# Mutations in a minibinder against the ribonuclease VapC

Target, the bacterial ribonuclease VapC (possibly a single domain of the protein): MYLADTNVISELMRPVPHAGVQRWADGLDHAAAFAASVVSFDEIIFGLTHKPRPNSLERFNVLAAHCVVLDVTETIARRAGEIRGLLAQRGKVCEQADMLIAATAQVHAITLVTRNVRDFDGCGIVMLNPFEAG

Starting design, an 82-residue minibinder: NHKGSKFYKKAKEMAKAFFSGDDDDDDEMIEAFIELFLEEVGWDGDDSEESIKKELFKLMLFLLWFGDEFRKEWKKKKKKKQ

Computed backbone of the complex, before any changes:
């Protein structure tokens, strides 16, 4: 099981997504799903509301119906705050949304699929960047 | 004959949602798209719940990546027949 971050979900919805993202998604046919955080839904709906494009909401709704949606629980929220605070002690300022997503991956013990692996350095999670060739 | 399967009914619902499927004029296009999908994946008629889940995920990707181009080509062919 994989947790796709906001950028990976958005890429899947493009008509011609990056080839690495296509290969990653095509490889899921045995698992039949990937997970997404409600935090990514917040970010995607913000973007679609801010800059509407034809059929973008329909494309998102179809994708959302076929992934495992993970809520931000109290356990995840506490972990996200802890991770963000610990990284801040070391001089790394992290976005709240990113840390909620990282904590979701950690609590569920699943690999985070992201383009921005550096944003998650030190979070203690396994990552996969499908935008890189290997 | 496969049109009676549980998979085909769910596939039609998904494609209608993707193509803004309140427009009944799109039924022929939607069915043609699903037939193209079934040919591409070589669907064997397995209508078990696990197979349906797997194939619907593949159809979602097919819609996301090829749906708009298929609709453009479909409408272009309709204009030429007029």
């Amino acid at each position: 099981m994989y947790l796709a971050d906001t950028n990976v979900i958005s890429e899947l919805m493009r008509p011609v997504p990056h080839a690495g993202v296509q290969r990653w998604a095509d490889g899921l046919d045995h698992a039949a799903a990937f997970a997404a955080s409600v935090v990514s839904f917040d970010e995607i709906i913000f973007g679609l509301t801010h800059k509407p494009r034809p059929n973008s909401l329909e494309r998102f709704n179809v994708l959302a119906a076929h992934c495992v949606v993970l809520d931000v629980t109290e356990t995840i929220a506490r972990r996200a705050g802890e991770i963000r605070g610990l990284l801040a002690q070391r001089g790394k300022v992290c976005e709240q949304a990113d840390m909620l997503i990282a904590a979701t991956a950690q609590v569920h013990a699943i690999t985070l699929v992201t383009r921005n692996v550096r944003d998650f350095d030190g979070c203690g999670i396994v990552m996969l960047n499908p935008f890189e060739a290997g | 004959n496969h049109k009676g399967s549980k998979f085909y009914k769910k596939a039609k619902e998904m494609a209608k949602a993707f193509f803004s499927g309140d427009d009944d004029d799109d039924d022929e296009m939607i069915e043609a798209f699903i037939e193209l999908f079934l040919e591409e994946v070589g669907w064997d008629g397995d209508d078990s719940e696990e197979s349906i889940k797997k194939e619907l995920f593949k159809l979602m990707l097919f819609l996301l990546w090829f749906g708009d181009e298929f609709r453009k080509e479909w409408k272009k062919k309709k204009k030429k027949k007029q």

The site lay across helices and loops of VapC and took in the strand residue F34. In the starting design, the binder's third helix supplied most of the interface. It ran from a largely nonpolar patch around target L28, A32 and F34 to target R59, which formed a salt bridge with binder D68. From the binder's first helix, M14 and F18 reached the target helix that carries R59, V62 and H66.

All structures and outcomes here were computed, and none was measured in an experiment. Each step made one mutation in the binder and was compared with the parent sequence, meaning the best design up to that point.

## Step 1: F57L

F57L weakened predicted binding by a large margin. In the parent sequence, F57 on the third helix lay against target L28, A32, A33 and F34, and with leucine there the binder could not be placed reliably. Leucine is hydrophobic too, but it is smaller and has no flat ring. The patch probably needed the breadth of the aromatic side chain, and F57 was kept.

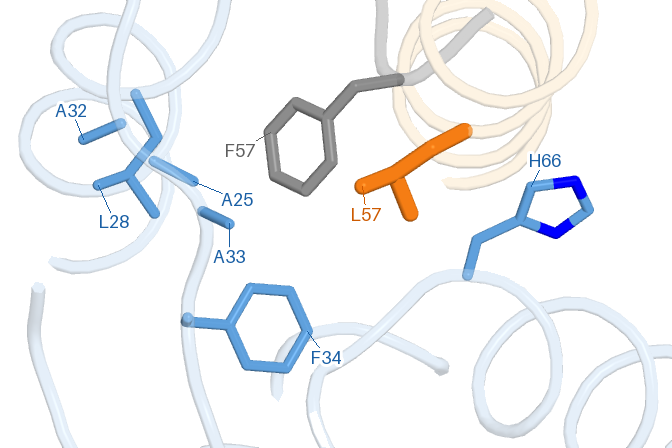
F57L beside target L28, A32, A33 and F34, with the old side chain in gray, the new one in orange and target residues in blue. These views use one predicted model apiece and draw its polar contacts as dashes; the discussion ignores those that don't recur across predictions.

## Step 2: F18Y

After F18Y, the modelled interface was less stable. F18, on the first helix, had rested against target R59 and V62, whereas the tyrosine variant had no dependable bound structure. Tyrosine only adds a hydroxyl at the tip of the ring, so there may have been little room for extra bulk, or no partner for a polar group. The mutation was dropped.

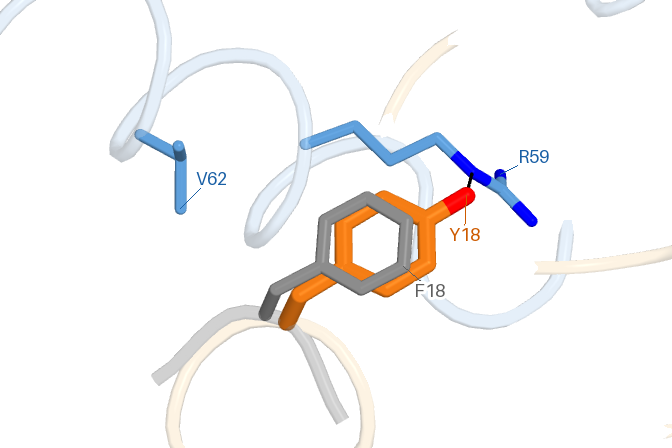
F18Y, shown with target R59 and V62.

## Step 3: L61E

The L61E variant lost predicted affinity. L61, in the third helix, had made a nonpolar contact with target A25, and with glutamate the binding mode became uncertain. Burying a carboxylate against an alanine costs it its hydration and offers nothing in return. The acidic target residue D26 nearby may have added repulsion. Leucine stayed.

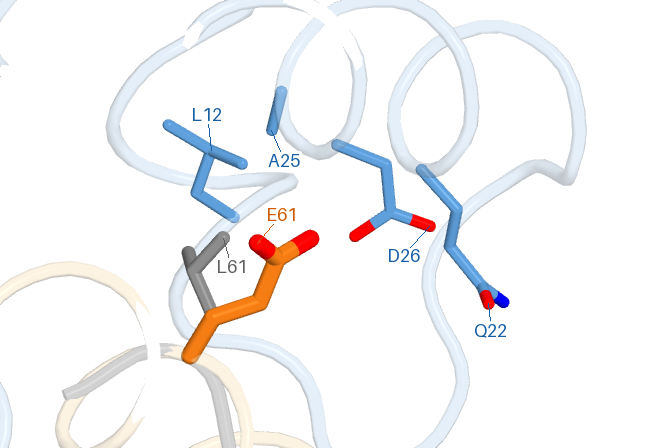
L61E laid onto the earlier design's pose, with target L12, Q22, A25 and D26.

## Step 4: K53N

Relative to the parent sequence, K53N left predicted affinity about where it was. K53, on the third helix, had leaned on target A32, while the shorter asparagine only grazed target H30. Giving up both the charge and the A32 contact made little difference, which suggested that this position was peripheral. With no gain to keep, the parent sequence was unchanged.

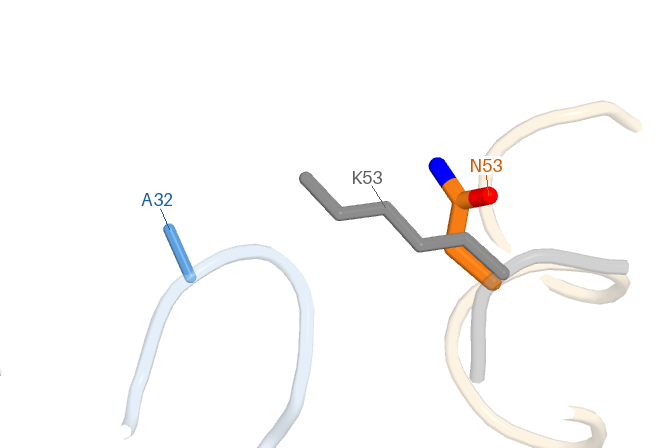
K53N next to target A32.

## Step 5: L64W

For the L64W variant, computed affinity declined. L64, on the third helix, had touched target R59 and shared a backbone hydrogen bond with it. With tryptophan, no trustworthy complex emerged. Its fused rings may have been too large for the space beside R59, although there were no reliable new contacts to confirm this. It was not carried forward.

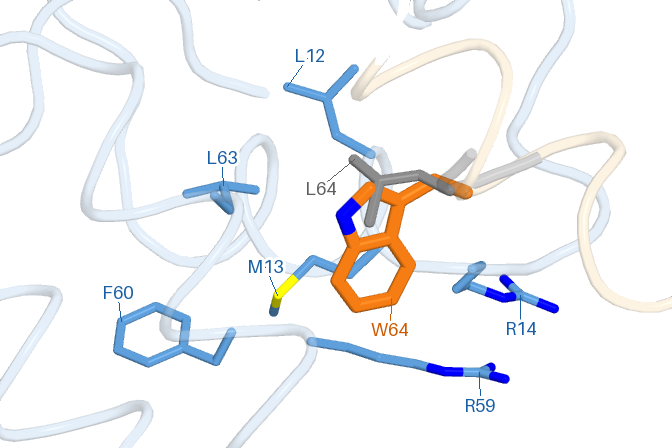
L64W among target L12, M13, R14, R59, F60 and L63.

## Step 6: W65S

The predicted effect of W65S was strongly unfavorable. W65, on the third helix, had spread across target P17, Q22, A25 and D26 and hydrogen-bonded to the backbone of target L12. The serine variant had no well-defined position on the target. Serine can form hydrogen bonds, but it was presumably too short to reach the same partners or cover this surface. W65 was retained.

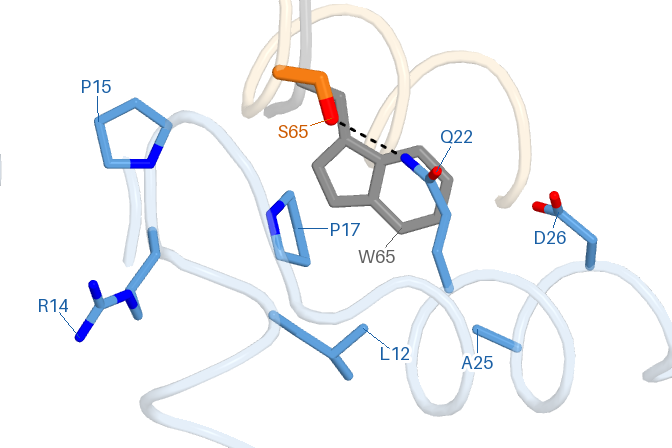
W65S with target L12, P17, Q22, A25 and D26.

## Step 7: M60Y

M60Y made predicted binding much worse. M60, in the third helix, had nestled against target V62, L63 and H66, and the tyrosine variant could not be docked with confidence. Methionine is slender and flexible, so it can follow an uneven helical surface. A rigid ring with a polar tip probably could not, and the mutation was discarded.

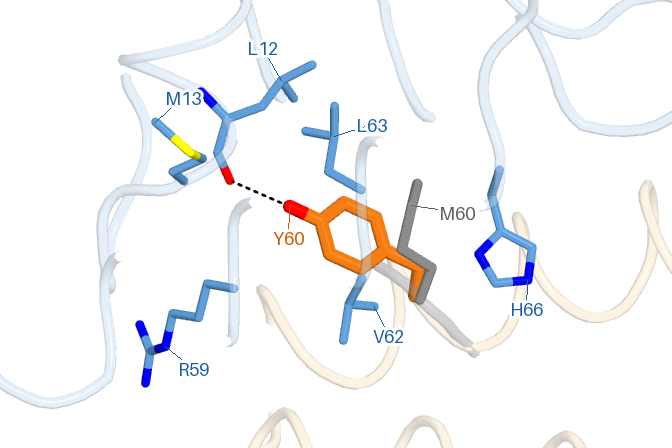
M60Y facing target R59, V62, L63 and H66.

## Step 8: M14W

With M14W, the interface was expected to be less stable. Binder M14 had reached from the first helix to target V62 and H66, but with tryptophan the arrangement of the two chains was left in doubt. A likely reading is that this spot suited a narrow, flexible side chain better than a broad ring system. The parent sequence stood.

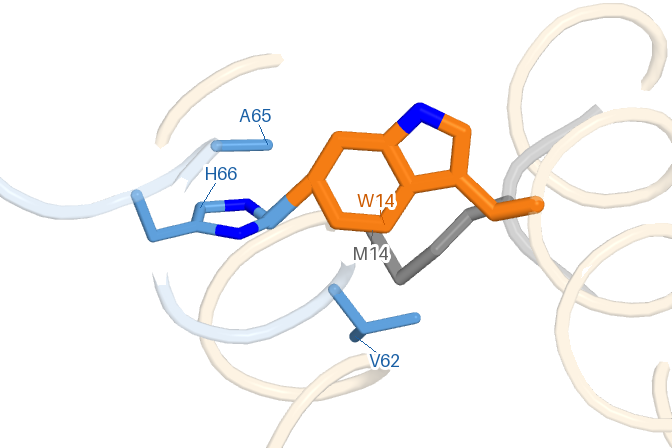
M14W near target V62, A65 and H66.

## Step 9: L64I

L64I brought a loss of predicted affinity. The contact and backbone hydrogen bond that leucine made with target R59 gave way to an unreliable model of the complex. Isoleucine is the same size as leucine, so bulk alone could not account for the result. It branches closer to the backbone, which may have fitted the helix less well and directed less of the side chain toward the target. It was not kept.

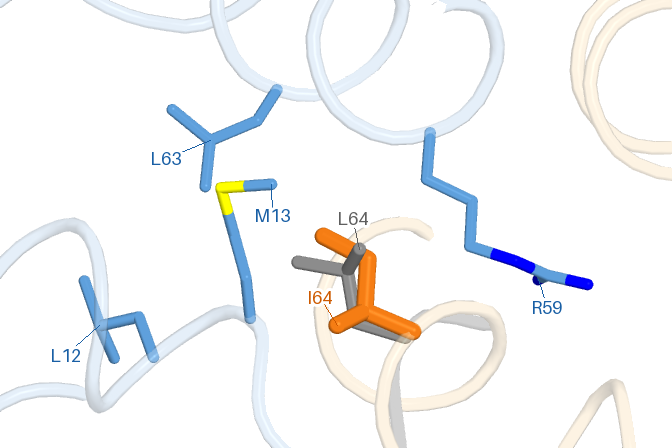
L64I with target L12, M13, R59 and L63.

## Step 10: L64R

Against the parent sequence, L64R lowered predicted affinity sharply. Where leucine had lain against target R59, the arginine variant gave no credible bound arrangement. The mutation would have put a positive charge beside that target arginine and near the nonpolar target residues L12, M13 and L63. Repulsion and the cost of burying a charge were both plausible causes, and the variant was set aside.

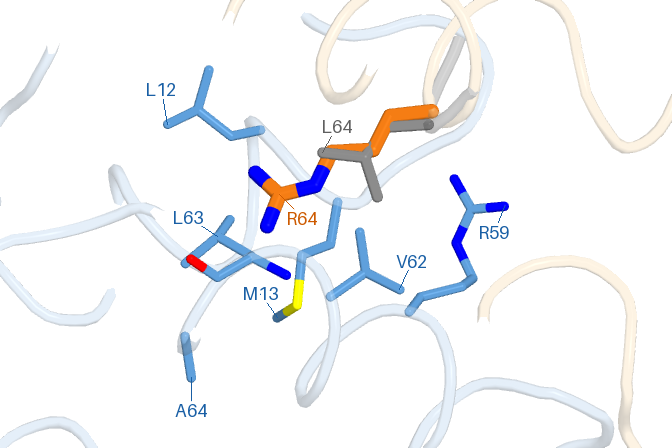
L64R laid onto the earlier design's pose, with target L12, M13, R59, V62 and L63.

## Step 11: L64F

For the L64F variant, predicted affinity improved greatly. Phenylalanine kept the contact with target R59 and extended to target M13 and L63, though the backbone hydrogen bond at this position was lost. The interface also changed elsewhere. Binder F18 gave up its contact with target V62 and gained backbone hydrogen bonds to target N55 and R59, and binder S20, in a loop, gained a hydrogen bond to N55.

Taken together, the variants at position 64 suggested a hydrophobic pocket with a particular shape. A single flat ring seemed to fill it better than leucine or isoleucine, without the bulk of tryptophan or the charge of arginine. The new hydrogen bonds may also have contributed to the gain. The L64F design became the parent sequence.

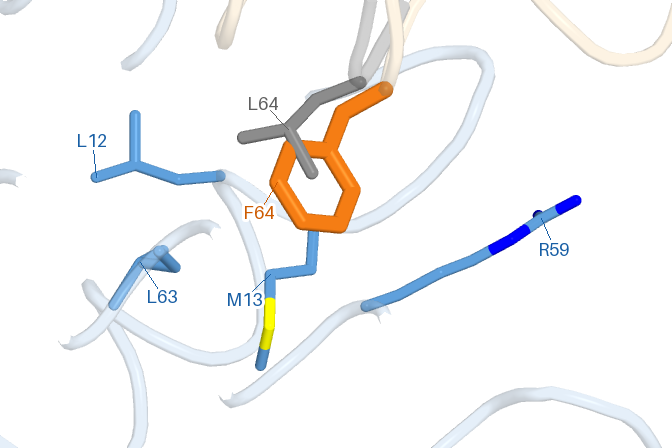
L64F among target L12, M13, R59 and L63.

## Step 12: W65R

The predicted effect of W65R was neutral. In the new parent sequence, W65 hydrogen-bonded to the backbone of target L12 and covered target P17, Q22 and A25. Of these partners arginine kept only Q22, but it added a salt bridge with target D26.

The ionic contact plausibly made up for the lost packing. Given the failure of serine, albeit in the earlier background, the position seemed to need a side chain long enough to engage the target, whether aromatic or basic. As arginine offered no clear advantage, W65 remained.

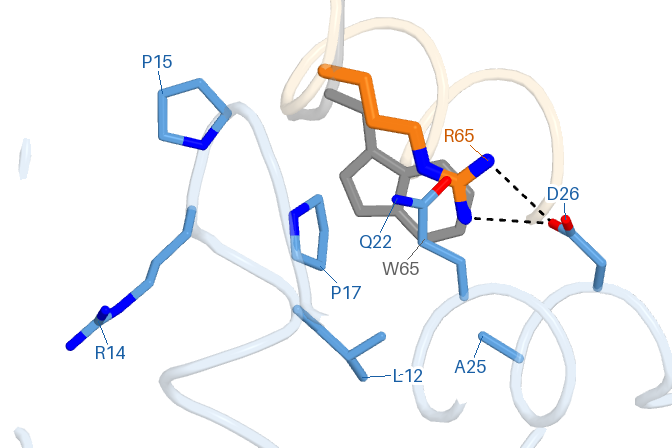
W65R with target L12, P17, Q22, A25 and D26.

## Step 13: F18W

F18W worsened predicted binding. Tryptophan preserved the contact and backbone hydrogen bond with target R59 and also reached target V62. However, the backbone hydrogen bond to target N55 disappeared, and binder M60 lost touch with target H66. The larger ring may have nudged the binder out of position. Both enlargements of F18 had now fared poorly, and phenylalanine was kept.

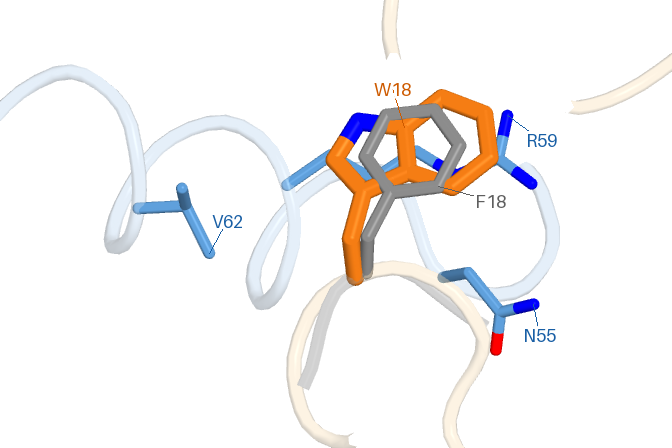
F18W beside target N55, R59 and V62.

## Step 14: L61F

After L61F, the modelled interface was far less stable. Phenylalanine retained leucine's contact with target A25 and added one with target L12, while binder F18 lost its backbone hydrogen bond to target N55. These modest changes did not explain so large a drop. Crowding by the ring was one possibility, and in any case touching more of the target did not help. The mutation was rejected.

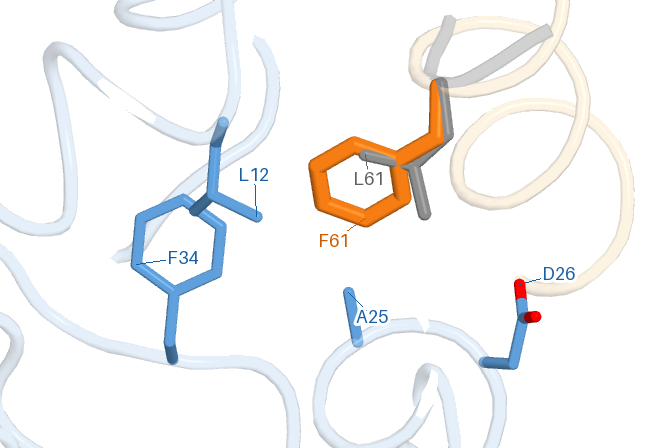
L61F with target L12, A25, D26 and F34.

## Step 15: L61A

The L61A variant showed a large loss of predicted affinity. Leucine had met target A25, and with alanine the complex could no longer be modelled with confidence. A lone methyl group probably left a gap. Charged, larger and smaller replacements had all lost ground, which pointed to a need for a medium-sized aliphatic side chain. L61 stayed in place.

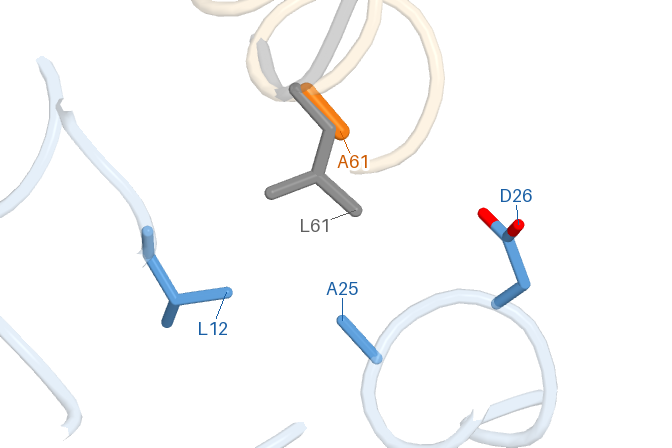
L61A laid onto the earlier design's pose, with target L12, A25 and D26.

## Step 16: M14Q

Compared with the parent sequence, M14Q raised predicted affinity. Methionine had lain against target V62 and H66. Glutamine kept the V62 contact and formed a hydrogen bond to H66, while elsewhere binder K53 regained contact with target A32.

Glutamine is about as long and flexible as methionine, but ends in an amide that can pair with a histidine. That probably supplied a polar partner for H66 without the bulk of the tryptophan tried earlier. The mutation was carried forward.

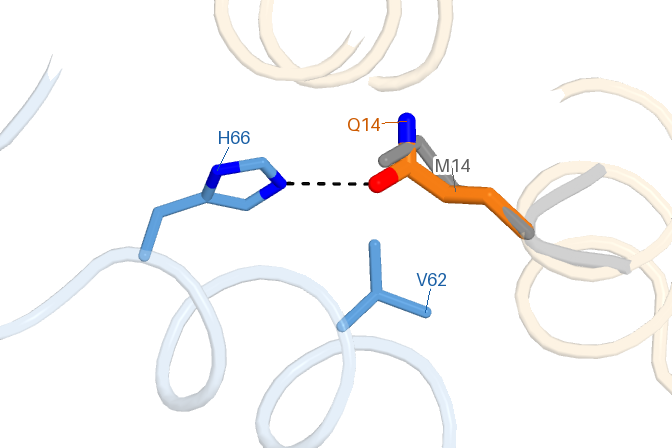
M14Q next to target V62 and H66.

## The final design

The best design overall carried M14Q+L64F: NHKGSKFYKKAKEQAKAFFSGDDDDDDEMIEAFIELFLEEVGWDGDDSEESIKKELFKLMLFLFWFGDEFRKEWKKKKKKKQ

Its predicted binding was far better than that of the starting design, and its interface was modelled with confidence. The larger gain came from L64F.

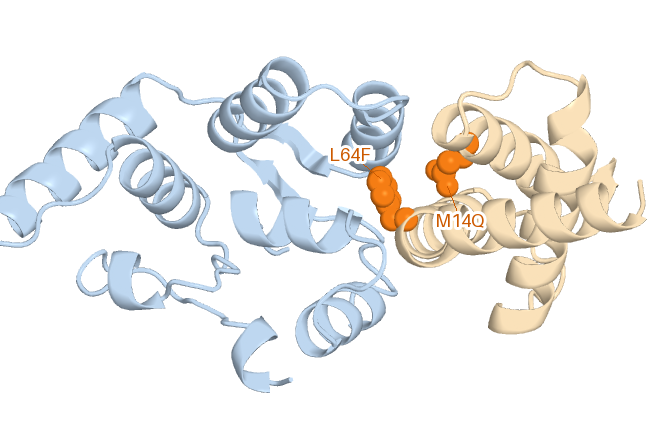
The whole final complex, with the target in pale blue, the binder in pale orange and the side chains that differ from the start as orange spheres.

## What VapC wanted from a binder

The predictions favored a closely fitted hydrophobic face on the binder's third helix. They called for phenylalanine at 57, over target L28, A32, A33 and F34, and again at 64, against target M13, R59 and L63. Between these, a flexible methionine at 60 suited target V62, L63 and H66, and leucine at 61 suited target A25. Position 65 accepted either tryptophan across target P17, Q22 and A25 or arginine paired with target D26.

On the first helix, the predictions favored phenylalanine at 18 against target R59 and glutamine at 14 as a hydrogen-bond partner for target H66. Binder S20 with target N55 and binder D68 with target R59 also made polar contacts, though neither was tested by mutation. Position 53 appeared tolerant, judging from a single substitution.

The changes predicted to be worth avoiding were smaller side chains at 57 and 61, serine at 65, glutamate at 61, and arginine or isoleucine at 64. Extra bulk was also disfavored as tryptophan at 14, 18 or 64, tyrosine at 18 or 60, and phenylalanine at 61. Across this site, the fit of each side chain appeared to matter more than its size or hydrophobicity alone.